# Substitutions in a minibinder against Cas2

The target is CRISPR-associated endoribonuclease Cas2.

Target sequence: MRVIVFFDLPVITPENRHNYSVFRKYLIKSGFIMQQKSVYSKLVLNLTNRDSIVKSIEKNKPPEGLVEVLTVTEKQYAKMEIIIGESKTEYLNTDERLVVL

Starting binder sequence: SPTIFLVLDAPGDVAGLAAEFRSKMTTLRRNLEREGRLSPETEARLQRAERRFEEIIEELRREEQ

In silico complex, binder last:
Amino acid sequence: MRVIVFFDLPVITPENRHNYSVFRKYLIKSGFIMQQKSVYSKLVLNLTNRDSIVKSIEKNKPPEGLVEVLTVTEKQYAKMEIIIGESKTEYLNTDERLVVL
Amino acid sequence: SPTIFLVLDAPGDVAGLAAEFRSKMTTLRRNLEREGRLSPETEARLQRAERRFEEIIEELRREEQ
């Protein structure tokens, strides 16, 4: 199964942009892969592993914005990757475009 | 926490996923409005999330056939 994180965070103030960067770095450090801007995914093996990841995300979420965590089957993920993965090349090559200080 | 945090589980069918999302969004809007936290900026975030989710559902529904 896959855990997919969608987020929509404020980026107006320097503090907003810092919190964005911290959350993105947390996801990467936790083994998530960027699919596109503000869309990250991780392969999980079972519901216990998924519940642990969801609890970790909740504990590390930024102070403002929207964070959505969706669990899908691998079959569903393969179909969604066509939609969510079409722009990932630009984001995977440089994440500096996602951080404005 | 002012962060809106949603957890969604995709069961074995797309109708169940769509129903869960819509139910959670309805409850979320009601709670935010009651708490005075449904600003135009927050509403715009919710609308973007709904639009993306509808695209996901449409693709999953097409592939189930």

All structures and binding effects described here are computed estimates that only experiments could confirm.

## The second helix and the N-terminal segment

The first variant carries L46->M in the binder's second helix, where L46 only grazes target L66. The binder bearing it is predicted to engage the target less tightly than the running best, here the starting design. M46 is just as marginal a contact. Binder L17 and A49 gain packing, while binder L6 loses target L66 and binder A10 loses target V72, so the cost may be indirect.

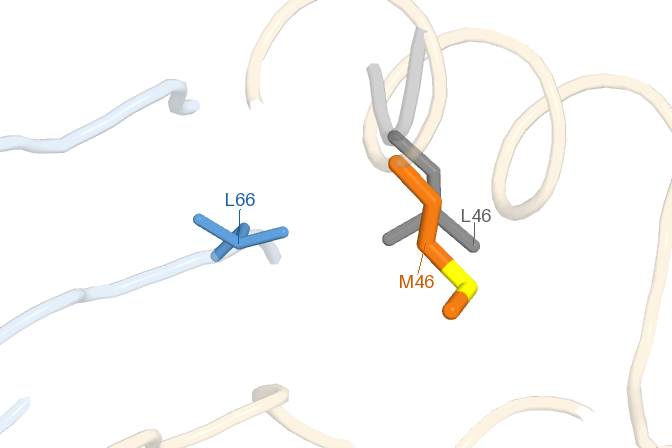
L46->M beside target L66, with the old side chain gray, the new one orange and target residues blue. Each close-up shows one of several predicted models, with close polar atoms joined by dashes; some don't hold up in repeat predictions, and the text doesn't count them.

P2->Y replaces a loop proline that lies lightly against target P63, E64 and G65. The change is predicted to be strongly destabilizing for binding. No reliable bound arrangement emerges. Proline may help shape the approach to the binder's strand, or tyrosine may be too bulky here.

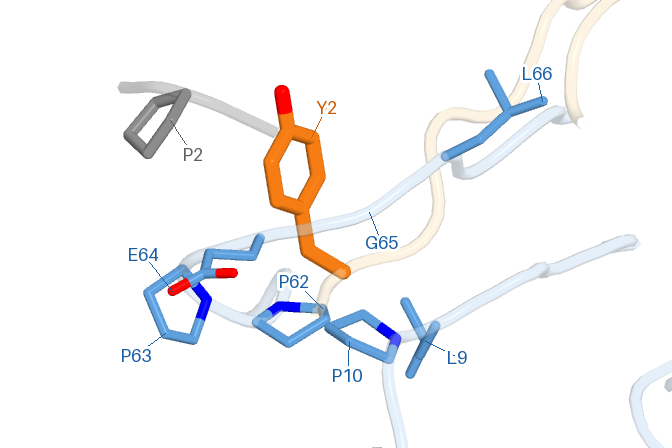
P2->Y laid onto the earlier design's pose, near target P63, E64 and G65.

I4->R alters the binder's strand, where I4 forms backbone hydrogen bonds with target G65 and V67 and packs against L66. Predicted affinity falls far below that of the running best. The model cannot place this variant with confidence. A long, charged side chain is probably a poor substitute for a compact hydrophobic one beside a leucine.

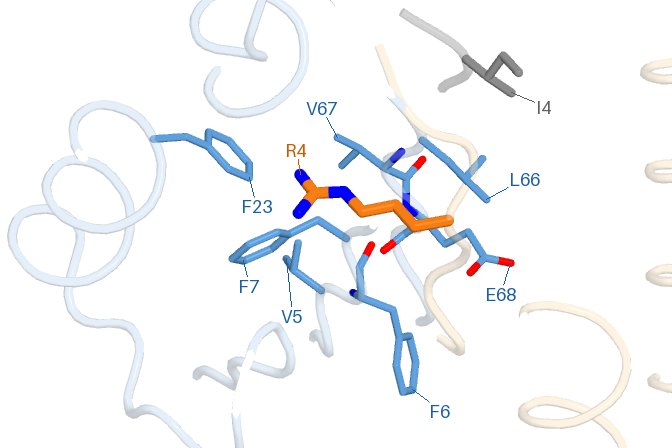
I4->R laid onto the earlier design's pose, near target L66, V67 and E68.

F5->V shrinks the next strand residue, whose ring rests on target I57, E58, K61, V67 and V69. This binder is expected to hold the target less tightly than the running best. V5 keeps only E58 and K61, and binder L6 and L60 also lose some packing. Valine seems too short to reach the hydrophobic part of the site.

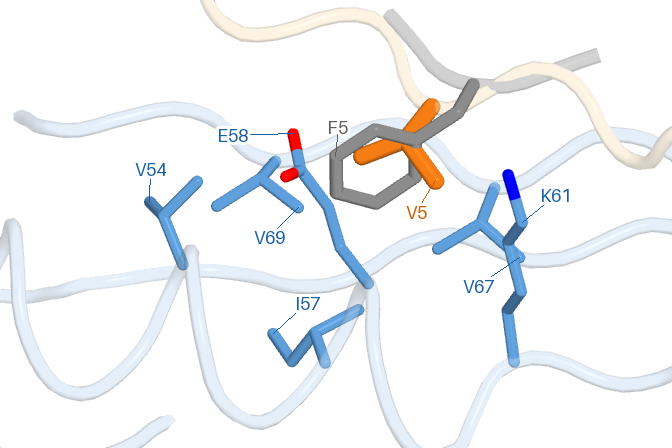
F5->V with target I57, E58, K61, V67 and V69.

L8->F changes a strand residue that pairs through its backbone with target V69 and T71 and packs against L70. The substitution is predicted to stabilize binding, and the variant becomes the running best. F8 keeps the backbone bonds but lacks the L70 packing, so the contacts do not explain the gain.

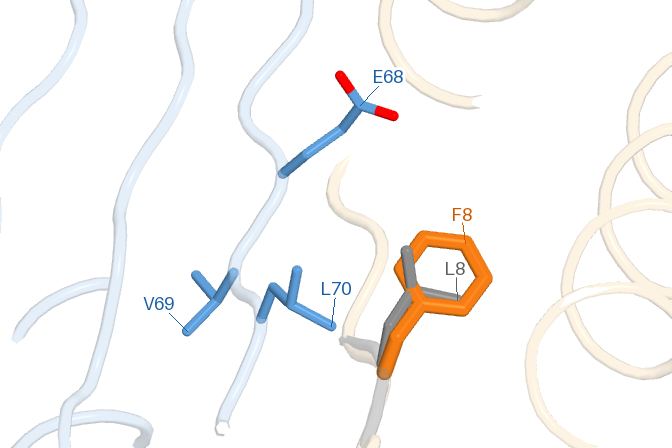
L8->F with target E68, V69 and L70.

## Contacts along the second helix

L60->Y, made on the L8->F background, replaces a helix leucine nestled against target Q76, K79 and M80. Computed affinity is greatly diminished relative to the running best. The variant has no dependable docked position. The longer, rigid ring and its hydroxyl may not fit where leucine does.

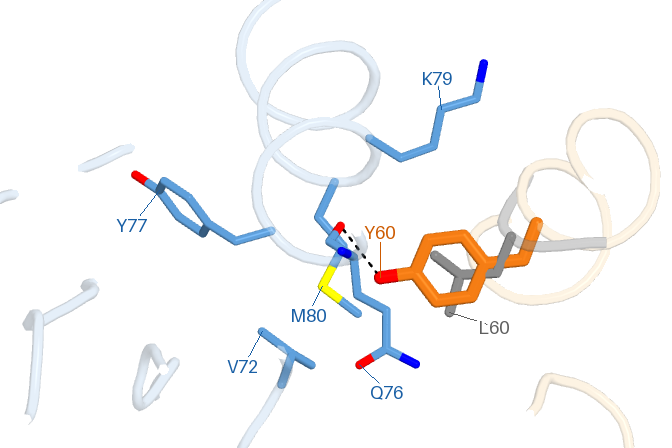
L60->Y with target Q76, K79 and M80.

R45->M removes a helix arginine that forms a salt bridge with target D8, hydrogen-bonds to its backbone and packs against both D8 and P10. The resulting binder is predicted to engage the target less tightly than the running best. M45 lies against target D8, G65 and L66 but makes neither polar interaction, which likely accounts for the loss.

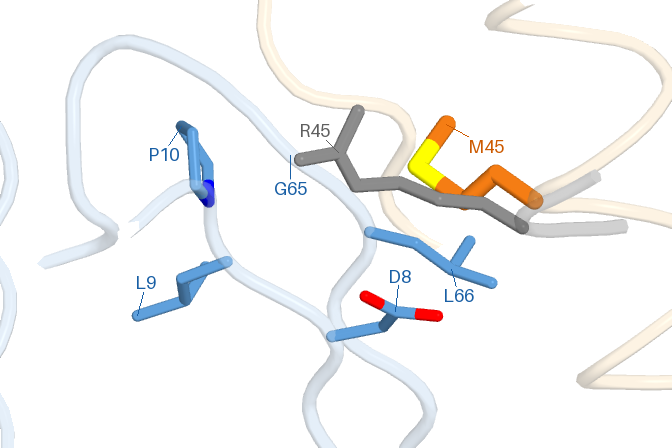
R45->M with target D8, P10, G65 and L66.

R45->Q puts a neutral amide in place of the same D8-binding arginine. In the model, this is strongly destabilizing for binding. Q45 only brushes target D8, G65 and L66. It apparently supplies neither arginine's charge pairing nor the packing that partly compensates in the methionine variant.

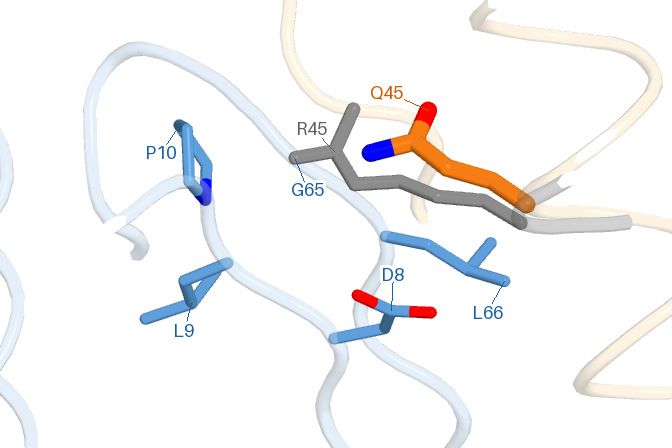
R45->Q with target D8, P10, G65 and L66.

E63->R reverses the charge near the end of the helix, where E63 leans on target K79. Predicted affinity stays about level with the running best, and the substitution is not kept. R63 also packs against K79, while binder F8 picks up target L70 and binder F53 picks up target F6. Charge appears to matter little at this position.

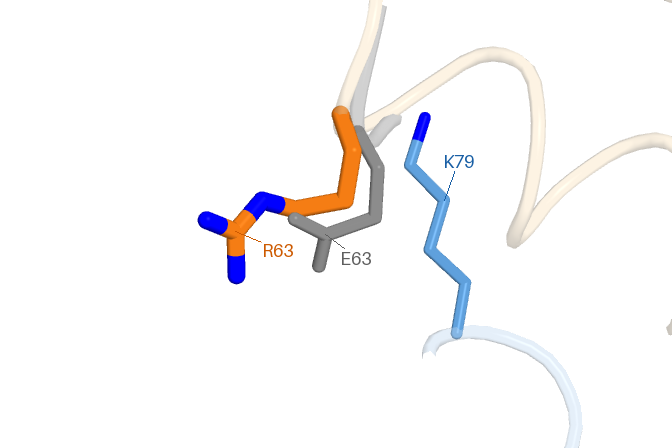
E63->R beside target K79.

## The strand and its flanking loops

S1->A removes the hydroxyl from the binder's first residue, which makes only glancing contact with target P63 and E64. This binder is modelled as binding less tightly than the running best. A1 makes the same faint contacts, leaving the decline unexplained.

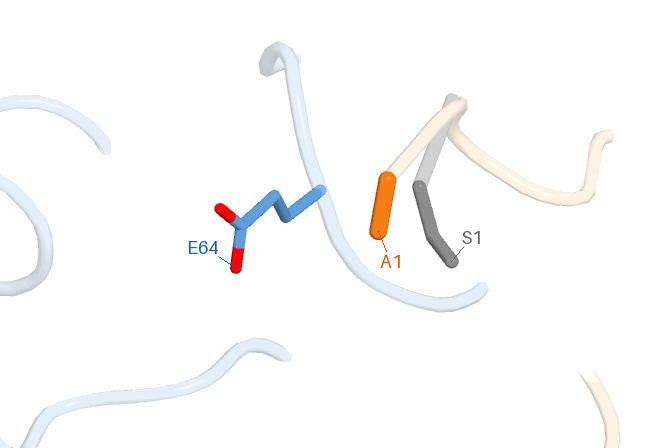
S1->A beside target E64.

I4->W returns to the strand isoleucine that packs against target L66 and pairs with G65 and V67. The change is predicted to destabilize binding. W4 keeps the backbone bond to V67 but loses the one to G65, and packs against G65 instead of L66. Binder F8 gains contact with target E68. Together with I4->R, this suggests that the site prefers a compact hydrophobic side chain.

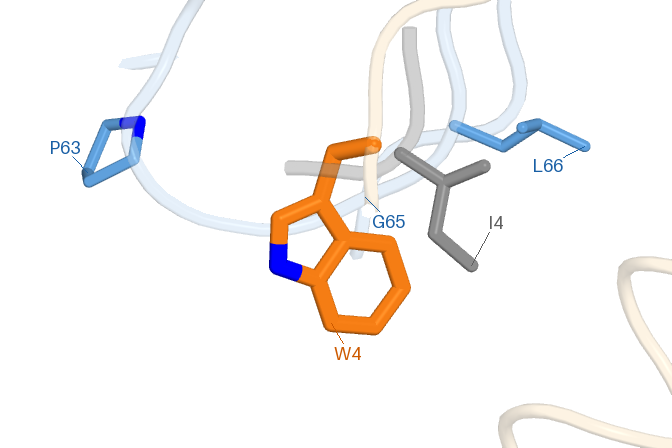
I4->W with target P63, G65 and L66.

P11->R lies in the loop after the strand, where proline scarcely reaches target T73 and Q76. Predicted affinity improves greatly over the running best, and the substitution is carried forward with L8->F. R11 packs against target M1, T71, V72 and T73. Binder F8 gains target E68 and binder I56 gains target L70, although binder D9 loses its salt bridge with target R50. R11 forms no salt bridge itself, so the benefit plausibly comes from its reach, or from freeing the loop of proline's constraint.

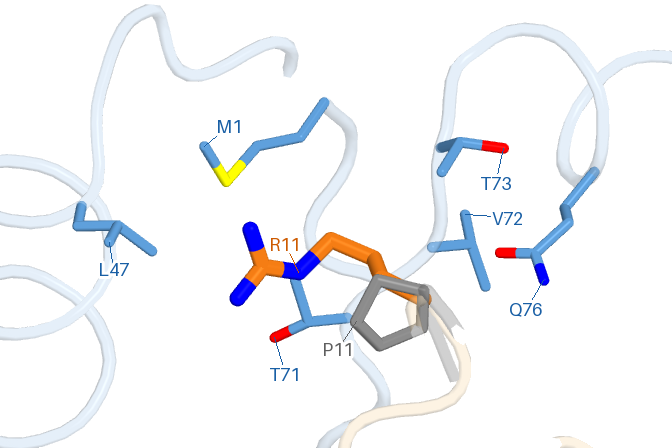
P11->R with target M1, T71, V72, T73 and Q76.

## The helix face and the middle of the strand

R52->A, made on the L8->F/P11->R background, truncates a helix arginine that lies against target F6. The binder bearing it is predicted to engage the target far less tightly than the running best. A52 makes no lasting contact. Binder F8 loses target E68 and binder I56 loses target I83, though binder E59 gains a salt bridge with target K79. Arginine probably serves to cover the aromatic ring, which a methyl group cannot do.

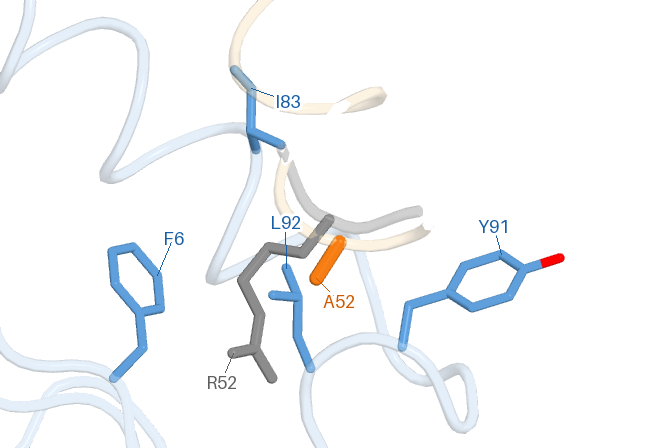
R52->A with target F6, I83, Y91 and L92.

R45->E reverses the charge of the arginine that bonds to both the side chain and backbone of target D8 and, in this background, also packs against G65. The computed effect on binding is strongly destabilizing. No credible complex is obtained. Repulsion from D8 is a likely cause, consistent with the losses seen for both neutral replacements.

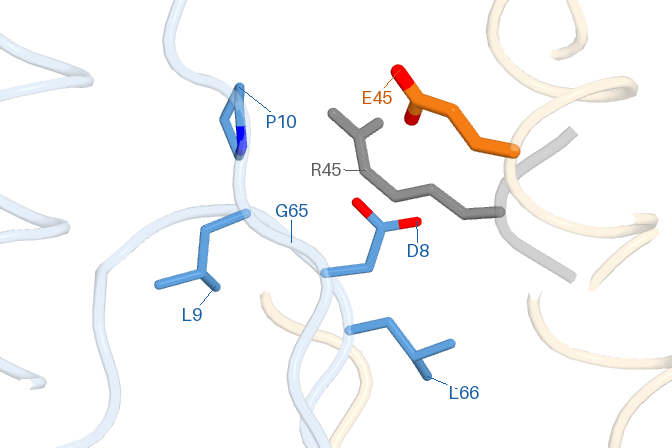
R45->E with target D8, P10, G65 and L66.

L6->Q changes a mid-strand leucine that packs against target L66 and E68 and pairs through its backbone with V67 and V69. Expected affinity drops far below that of the running best. The variant's placement on the target is uncertain. Glutamine could still form the backbone bonds, so the likelier problem is a polar amide in a position that needs hydrophobic packing.

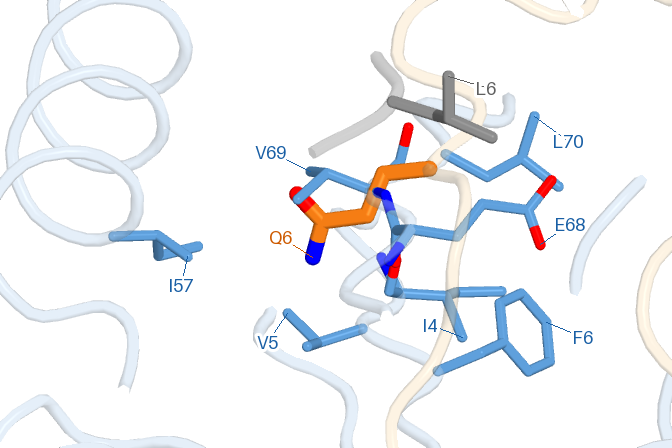
L6->Q laid onto the earlier design's pose, near target F6, E68, V69 and L70.

E55->R swaps the charge of a helix residue that is barely within reach of target I83. This binder is predicted to engage the target about as tightly as the running best, which remains unchanged. R55 is equally peripheral, which probably explains the tolerance. Binder T3 loses its backbone-to-backbone hydrogen bond with target P63, at no evident cost.

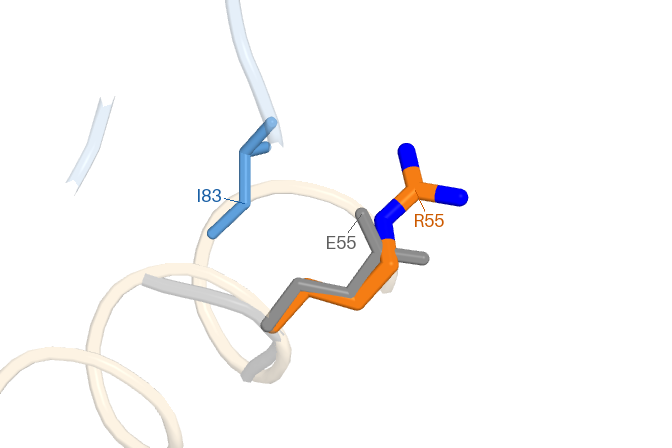
E55->R beside target I83.

## The interface as a whole

The best design overall carries L8->F/P11->R. It is predicted to bind far better than the starting design, and its interface is modelled with confidence.

Final binder sequence: SPTIFLVFDARGDVAGLAAEFRSKMTTLRRNLEREGRLSPETEARLQRAERRFEEIIEELRREEQ

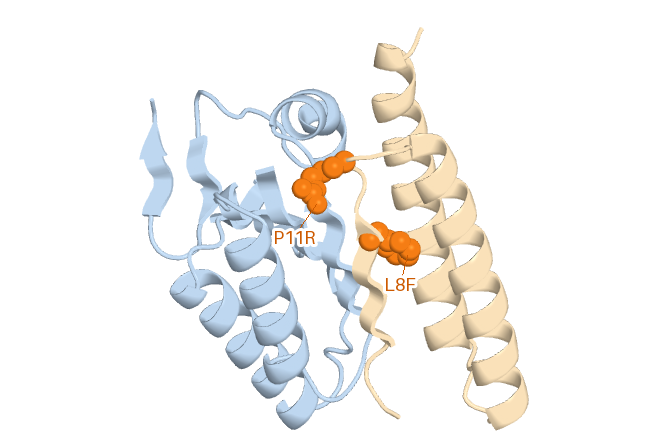
The final complex, with the target pale blue, the binder pale orange and the side chains that differ from the start as orange spheres.

The predictions favor a binder whose residues 3 to 10 run alongside target P63 to T71, held by backbone hydrogen bonds. Along this segment they favor a compact hydrophobic residue at binder position 4 against target L66, a large one at 5 reaching target I57, V67 and V69, and leucine at 6. Phenylalanine is preferred to leucine at 8, and arginine at 11 extends the interface to target M1 and T71 to T73.

On the binder's helix, they favor arginine at 45 paired with target D8, a long side chain at 52 over target F6, and leucine at 60 against target Q76 and M80. Binder R48 adds another salt bridge to D8 and binder I56 packs against target F6, L70, M80 and I83, although neither is tested by substitution. Positions 55 and 63 accept either charge.

The predictions disfavor arginine or tryptophan at binder position 4, a polar residue at 6, shorter side chains at 5 or 52, tyrosine at 2 or 60, and loss of the positive charge at 45. Light contact does not guarantee tolerance, since the replacements tried at binder S1, P2 and L46 all lower predicted affinity.